Q: What is the target, and where does the antibody sit?

Target: MTKFEQKVLNLVKEIPRGKVSTYQILALKLGDKKLARAVGNALGKNKELIKIPCHRIIKSNSEIGHYQQGLAKKVKLLQNEGIRIERGKLANLAEYLFTFK

Starting antibody Fv: VH: EVQLQESGPSLVKPSQTLSLTCSVTGDSADDDLWSWIRKFPGNKLEYMGYIVLKVLKNYHPSLKSRISITRDTSKNQYYLQLNSVTTEDTATYYCARKGLNYWGQGTSVTVSS VL: DIVLTQSPATLSVTPGDSVSLSCRASQSIRRRLHWYQQKSHESPRLLIKYSSTLASGIPSRFSGSGSGTDFTLSINSVETEDFGMYFCQQSFSETVTFGGGTKLEIK

Folding the sequences together gives this model.
């Protein structure tokens, strides 16, 4: 696990239940929005899926995105947190968006 | 407590670009969501759009072709540009924080020849 | 767009009266309805979020109720500082919309 990948997972830990962030936002917080693919790869290495809530990371276009245990599981986890999902997208991204300090 | 202040011209001619600045001070996060809203004569409010950092932007569909919301990261300032204005863009313009729980004072803009 | 219809357009009352303002949505918005007050020459102030939750610093004489399509803002014993415009706003859709407002004025 690289230092970058550890930083990605540490940022994800800050996202509370019922909130989300995006791959681009995490990438920008780590220095460059072009790192969004590397962020996705780091989330794929998460060995503590519920403790480190990578299901709360979605695409900037409101699409849910990939999840290690599959899209259906990711959708169910988000819905159980009160996040409205319609036709494979968050119904209102801004409503659930978490901003890092 | 976050403090927001709009600034810019009070009079703009038709077909020109309206440019407004929102200056943010106080306890604010740099990656907060910031919005522009306007109030027309007759008390109609319109949500214009938002920006998060420099990367996530969302605009009202009716404005998409003419609007730009941008940020200067070094000055904690947010900008609204509205191109090709008409008299129907006459309004009071506000910036607001995420959740619309805190608004600037508003700046009145008249579009007239 | 989700249309929010506020009624009445104007409500004339004497300080001390209790009043209710209506907001009706063109489709269900669950509880994603928020209320704002705007006095003359001031910016809007958030009063109620998510239909019934009082915003920080707002007096308890304000309350909200409703879910789905019909929402009410209530003011128990109107005070002189309460006169002004009241707007509802929905956050159910990515395209945020506001109601047309209710003017609360002194009789």
């Amino acid at each position: 696990m690289t230092k970058f990948e550890q930083k990605v997972l540490n940022l994800v830990k800050e996202i509370p239940r019922g909130k989300v962030s995006t791959y681009q936002i995490l990438a920008l917080k780590l220095g460059d929005k072009k790192l969004a693919r590397a962020v996705g790869n780091a989330l794929g290495k998460n060995k503590e899926l519920i403790k480190i809530p990578c299901h709360r990371i979605i695409k900037s276009n409101s699409e849910i995105g990939h999840y290690q245990q599959g899209l259906a599981k990711k959708v169910k986890l988000l819905q159980n947190e009160g996040i409205r999902i319609e036709r494979g997208k968050l119904a209102n991204l801004a409503e659930y968006l978490f901003t890092f300090k | 407590e976050v403090q927001l202040q709009e600034s810019g011209p009070s009079l703009v001619k038709p077909s020109q670009t309206l440019s407004l600045t929102c200056s943010v001070t106080g306890d604010s996060a740099d990656d907060d969501l910031w919005s522009w809203i306007r109030k027309f004569p007759g008390n109609k409010l319109e949500y214009m759009g938002y920006i998060v950092l420099k990367v996530l932007k969302n605009y009202h569909p009716s404005l998409k072709s003419r609007i730009s919301i941008t940020r200067d990261t070094s000055k904690n300032q947010y900008y609204l540009q509205l191109n090709s204005v008409t008299t129907e863009d006459t309004a009071t313009y506000y910036c607001a924080r995420k959740g619309l729980n805190y608004w600037g004072q508003g700046t009145s803009v008249t579009v007239s020849s | 767009d989700i249309v929010l219809t506020q009624s009445p357009a104007t409500l004339s009352v004497t300080p001390g009266d209790s009043v209710s303002l209506s907001c009706r949505a063109s489709q269900s918005i669950r509880r994603r309805l928020h209320w704002y007050q705007q006095k003359s020459h001031e910016s809007p102030r958030l009063l109620i979020k998510y239909s019934s939750t009082l915003a920080s610093g707002i007096p308890s004489r304000f309350s909200g109720s409703g879910s789905g399509t019909d929402f009410t803002l209530s003011i128990n014993s109107v005070e002189t500082e309460d006169f002004g415009m009241y707007f509802c706003q929905q956050s159910f859709s990515e395209t945020v919309t506001f109601g047309g407002g209710t003017k609360l004025e002194i009789k």

A: It is a DNA repair protein, methylated-DNA--[protein]-cysteine S-methyltransferase, from the Parcubacteria group. The site centres on helical residues Q24 to K33 and L93 to Y96, with loop residues including R84, N92 and L97. Antibody residues are marked VH or VL, unmarked ones are the target's, and numbering is sequential along each chain. All structures and binding effects here are computed, not measured.

Q: What does trial 1, VH L53->T, do?

A: VH L53, in CDR-H2, rests on I25 and L28. The calculation favors the change, making this the template. Threonine hydrogen-bonds to Q24, suggesting that a small polar group suits the edge of this hydrophobic patch.

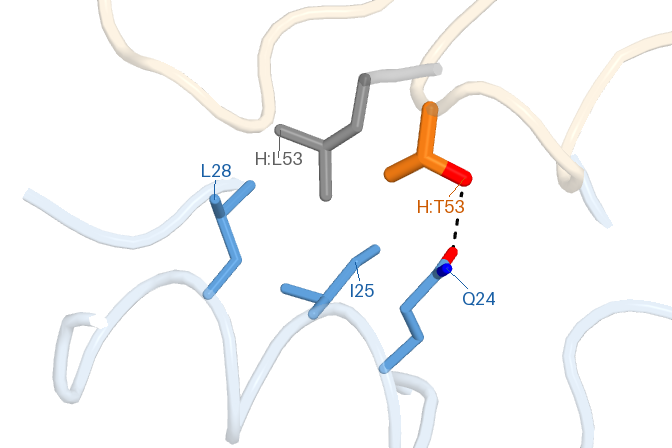
VH L53->T near Q24, I25 and L28, with the old side chain gray, the new orange and target residues blue. In every panel, a dashed line is a polar contact in that particular model; the text goes by what most predictions agree on, which may be fewer bonds.

Q: And trial 2: VH T53->K with VL R32->N, Y50->L and S93->P?

A: VH T53 bonds to Q24, VL R32 and VL Y50 to E95, and the VL S93 backbone to N92. By the model, this variant is far less likely to bind. No reliable pose emerges, perhaps because so many polar contacts are disturbed together.

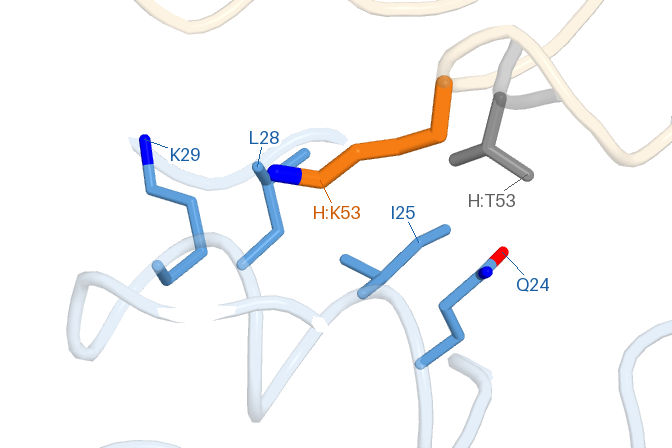
VH T53->K near Q24, I25, L28 and K29.

Q: Trial 3 combines VH D31->E, Y50->Q and L56->W with VL F92->A. What happens?

A: VH D31 pairs with K29, VH Y50 touches A94, VH L56 meets S60 and L93, and VL F92 lies against R84. The set is strongly disfavored and cannot be placed with confidence. Tryptophan may be too bulky, though no change is isolated.

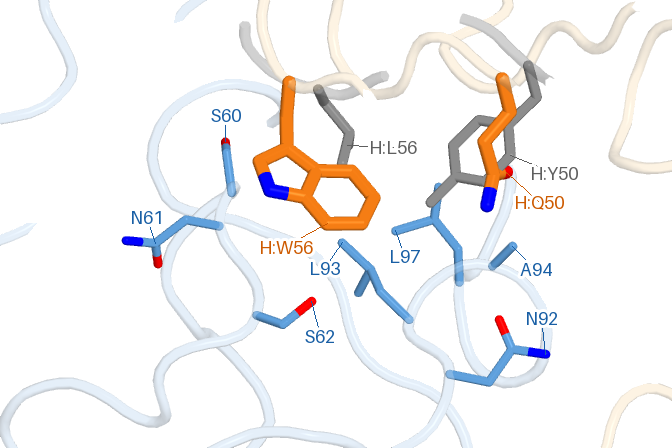
VH L56->W and Y50->Q near S60, L93 and A94.

Q: What about VH T53->G in trial 4?

A: VH T53 hydrogen-bonds to Q24. Binding becomes less likely, by the model. Glycine only grazes L28, and the VH D31 salt bridge to K29 disappears; the missing hydroxyl and a looser loop probably both matter.

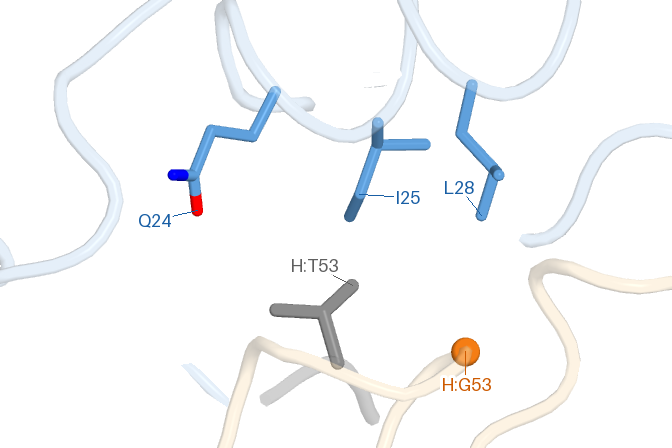
VH T53->G near Q24, I25 and L28.

Q: And trial 5, VH L33->T with VL R30->A?

A: VH L33 sits on A94, while VL R30 touches the similarly charged R84. The calculation disfavors the pair. Threonine merely brushes L97 and alanine loses contact, so lost packing may outweigh any relief from repulsion.

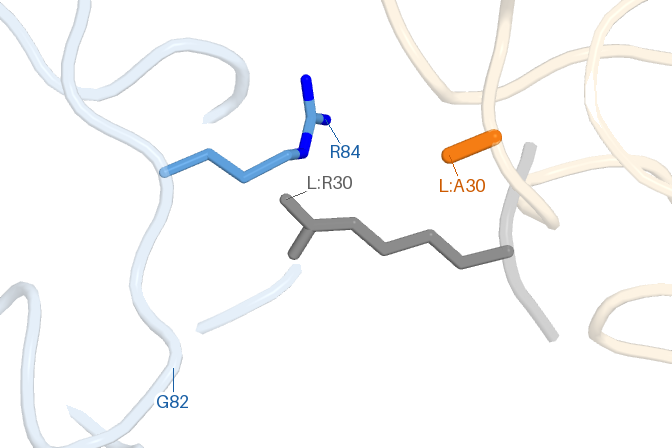
VL R30->A near G82 and R84.

Q: How does trial 6, VH D31->L with VL R32->K, fare?

A: VH D31, in CDR-H1, touches I25 and T99 and bonds to K29 and the F100 backbone; VL R32 pairs with E95. The model rates this more likely to bind, and it becomes the template. Leucine settles against I25 and L28, while lysine keeps the E95 salt bridge. Covering that hydrophobic patch plausibly repays the lost polar bonds, although either change could contribute.

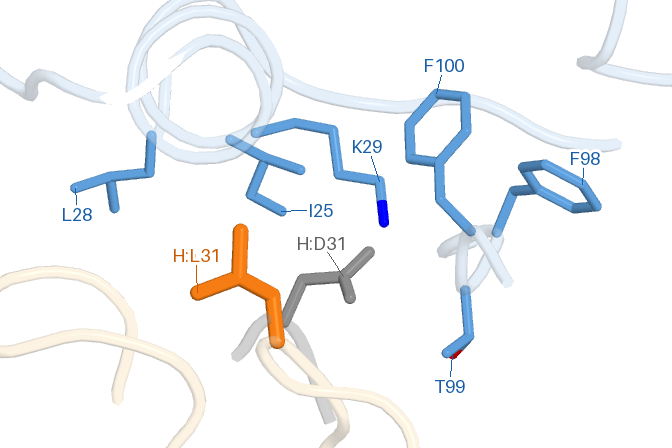
VH D31->L near I25, L28, K29 and F100.

Q: Trial 7 brings VH L31->F, T53->P and K54->E with VL R30->S. What follows?

A: VH L31 covers I25 and L28, VH T53 bonds to Q24, VH K54 lies near K33, and VL R30 touches R84. The combination is disfavored. Phenylalanine shifts to L28 and K29, glutamate meets L28, proline loses Q24, and serine leaves R84. Those losses may explain the result.

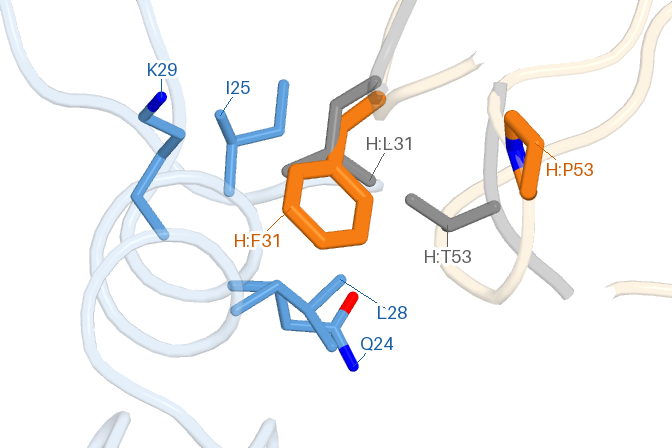
VH L31->F and T53->P near Q24, I25, L28 and K29.

Q: And trial 8, VH K98->H with VL F92->Y?

A: VH K98, in CDR-H3, bonds to the L97 backbone near positive K19; VL F92 rests on R84. The prediction hardly moves, so the template stays. Histidine bonds to the A94 backbone instead and tyrosine keeps R84, apparently an even trade.

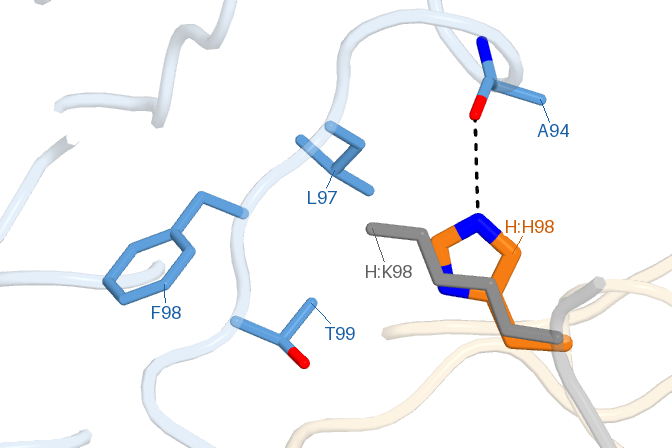
VH K98->H near A94 and L97.

Q: What of trial 9, VH L56->Y with VL S93->G?

A: VH L56 contacts L93, and the VL S93 backbone bonds to N92. The calculation strongly disfavors this and finds no dependable pose. The ring may crowd its site, or glycine may loosen CDR-L3.

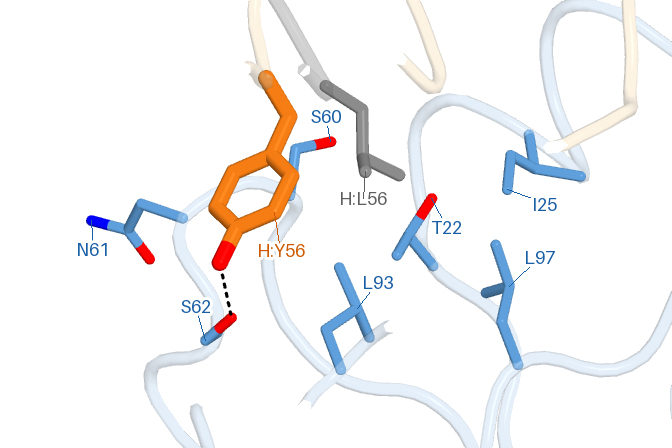
VH L56->Y near S60, L93 and L97.

Q: And VH L31->P with VH L33->F, in trial 10?

A: VH L31 covers I25 and L28, and VH L33 covers A94. Modelled binding becomes far less likely. Proline abandons its patch, skimming T99 and K101, while phenylalanine touches A94 and L97. Either could be displacing CDR-H1.

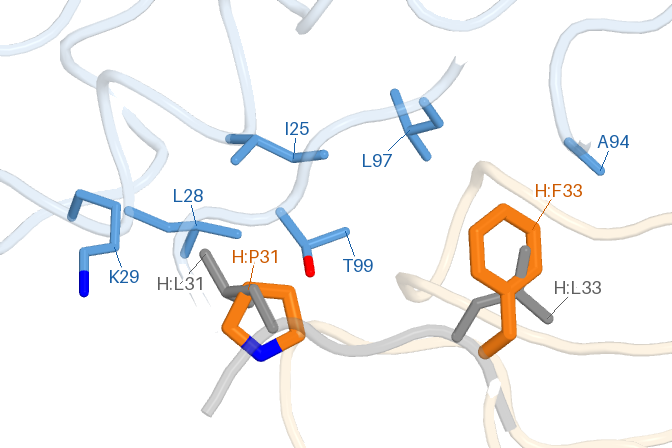
VH L31->P and L33->F near I25, L28, A94 and L97.

Q: Trial 11 joins VH K98->H to VL F92->Y, E94->Q and T95->P. How does it compare?

A: VH K98 and VL F92 meet L97 and R84 respectively; VL E94 grazes A91 and N92, and VL T95 has no lasting contact. The calculation disfavors it. Histidine bonds to A94, tyrosine to R84, and glutamine touches N92, but the VL S93 backbone bond to N92 goes. Given trial 8, glutamine or proline probably distorts CDR-L3.

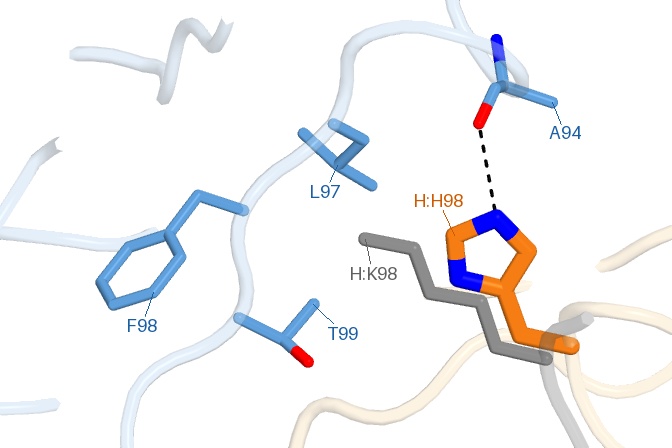
VH K98->H near A94, L97, F98 and T99.

Q: What about trial 12: VH A29->S, K54->E and V55->E with VL F92->Y?

A: VH A29 skims T99 and F100, VH K54 sits near K33, VH V55 grazes Q24 and S60, and VL F92 lies on R84. This set is favored and becomes the template. VH E55 hydrogen-bonds to Q24 and VL Y92 adds a bond to R84, while serine touches as lightly as alanine. VH E54 has no steady partner but presumably removes repulsion from K33. No single change can be credited.

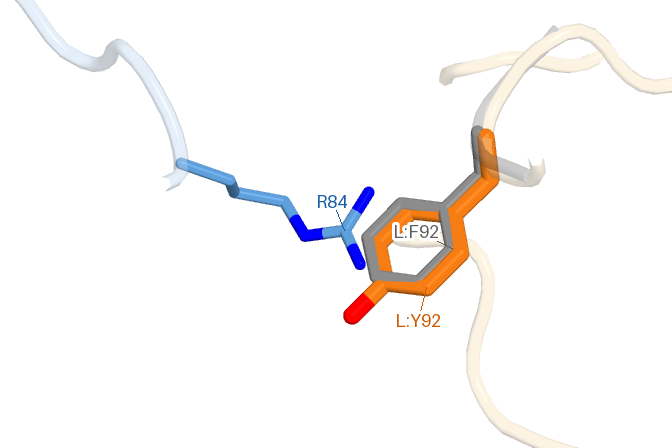
VL F92->Y beside R84.

Q: And VH K98->H alone, in trial 13?

A: The lysine still bonds to the L97 backbone near K19. Binding is about as likely as before, by the model, and the template stands. Histidine bonds to the A94 backbone and leans on L97, seemingly an equivalent arrangement.

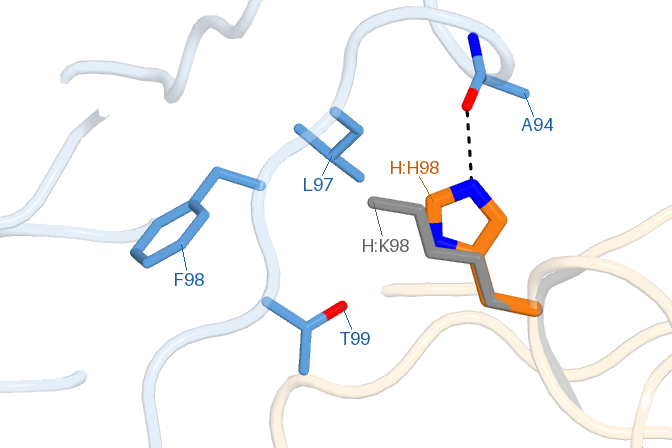
VH K98->H beside A94 and L97.

Q: Trial 14 has VH V52->T, T53->L and E55->G with VL Y92->F. What results?

A: VH V52 touches L97, VH T53 and VH E55 bond to Q24, and VL Y92 bonds to R84. The variant is heavily disfavored, with no trustworthy pose. Removing the side-chain bonds to Q24 and R84 is a plausible cause.

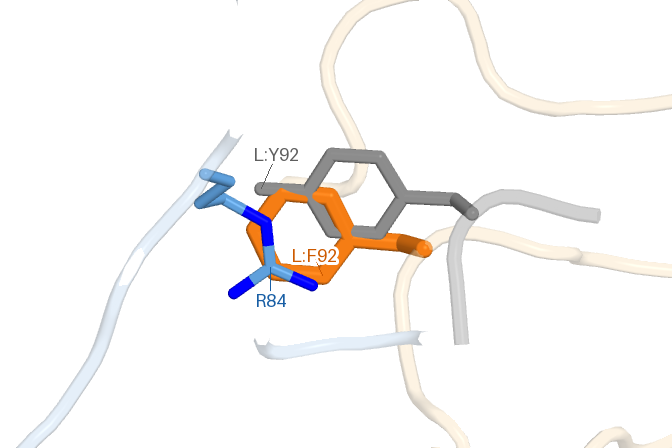
VL Y92->F beside R84.

Q: And trial 15, VH V52->L with VL A55->E?

A: VH V52 rests on L97; VL A55 makes no consistent contact. The model finds binding less likely. Leucine moves to I25 and glutamate finds no partner, suggesting that valine fits better against L97.

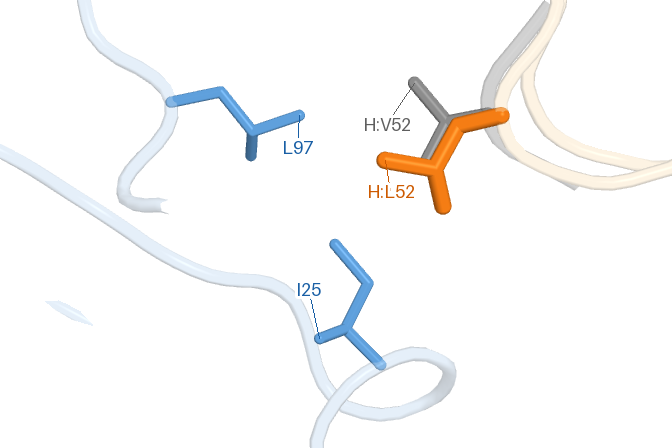
VH V52->L near I25 and L97.

Q: How about trial 16: VH S29->T, L33->F and E55->P with VL R30->M?

A: In that order, the old residues brush T99 and F100, cover A94, bond to Q24 and touch R84. The calculation strongly disfavors the set. Threonine and methionine lose contact, and proline touches Q24 without bonding. Phenylalanine reaches L97 and, as in trial 10, VH K98 loses its bond there, hinting at crowding.

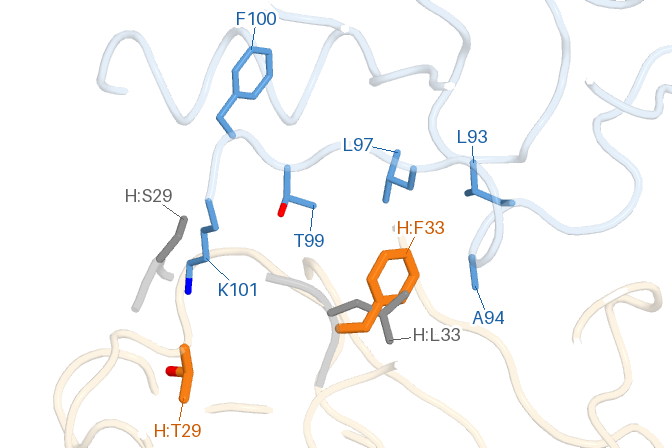
VH L33->F and S29->T near A94, L97, T99 and F100.

Q: And trial 17, VH S28->V with VH V52->L?

A: VH S28 has no regular partner, and VH V52 contacts L97. The pair is disfavored. The new valine stays clear of the target, leucine again moves to I25, and VH L33 loses A94, reinforcing the suspicion that leucine fits poorly here.

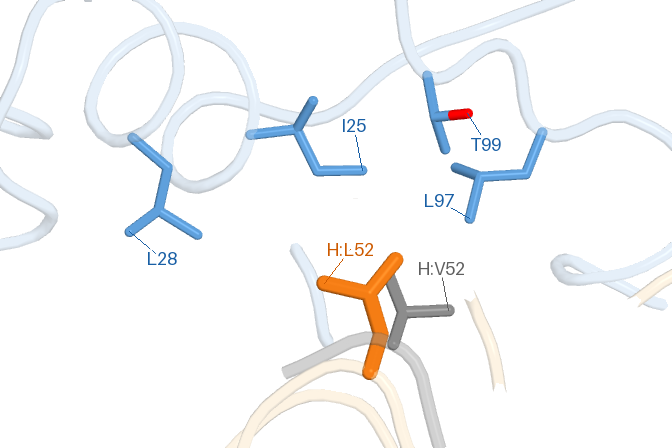
VH V52->L near I25, L28, L97 and T99.

Q: What does VL E94->S do in trial 18?

A: VL E94 lightly touches A91 and N92. The calculation shows no real preference, so the template is kept. Serine rests against N92, suggesting the charge matters little.

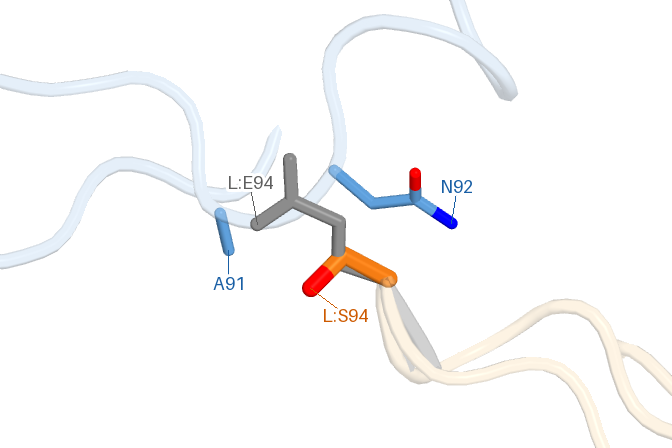
VL E94->S near A91 and N92.

Q: Which design comes out best overall?

A: The trial 12 template, which the model rates far more likely to bind than the start, with a confidently predicted interface. It carries VH A29->S, D31->L, L53->T, K54->E and V55->E, plus VL R32->K and F92->Y.

Final design: VH: EVQLQESGPSLVKPSQTLSLTCSVTGDSSDLDLWSWIRKFPGNKLEYMGYIVTEELKNYHPSLKSRISITRDTSKNQYYLQLNSVTTEDTATYYCARKGLNYWGQGTSVTVSS VL: DIVLTQSPATLSVTPGDSVSLSCRASQSIRRKLHWYQQKSHESPRLLIKYSSTLASGIPSRFSGSGSGTDFTLSINSVETEDFGMYFCQQSYSETVTFGGGTKLEIK

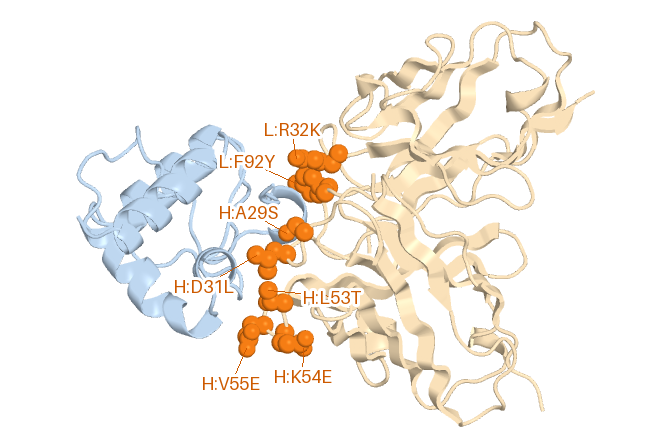
The whole final complex, with the target pale blue, the binder pale orange and changed side chains as orange spheres.

Q: So what does this target want from a binder?

A: The predictions favor moderately sized hydrophobic side chains: VH L31 near L28, VH L33 on A94, VH V52 on L97 and VH L56 on L93. Around them, they favor polar partners: VH T53 and VH E55 for Q24, VL K32 and VL Y50 for E95, VL Y92 for R84, and CDR-L3 backbone bonds to N92. Only VH T53 shows its benefit in isolation, while VH K98 tolerates histidine and VL E94 serine.

They disfavor designs with larger side chains at VH 33, VH 52 or VH 56, or with proline or glycine introduced into the contacting loops, though most of that evidence comes from combined changes.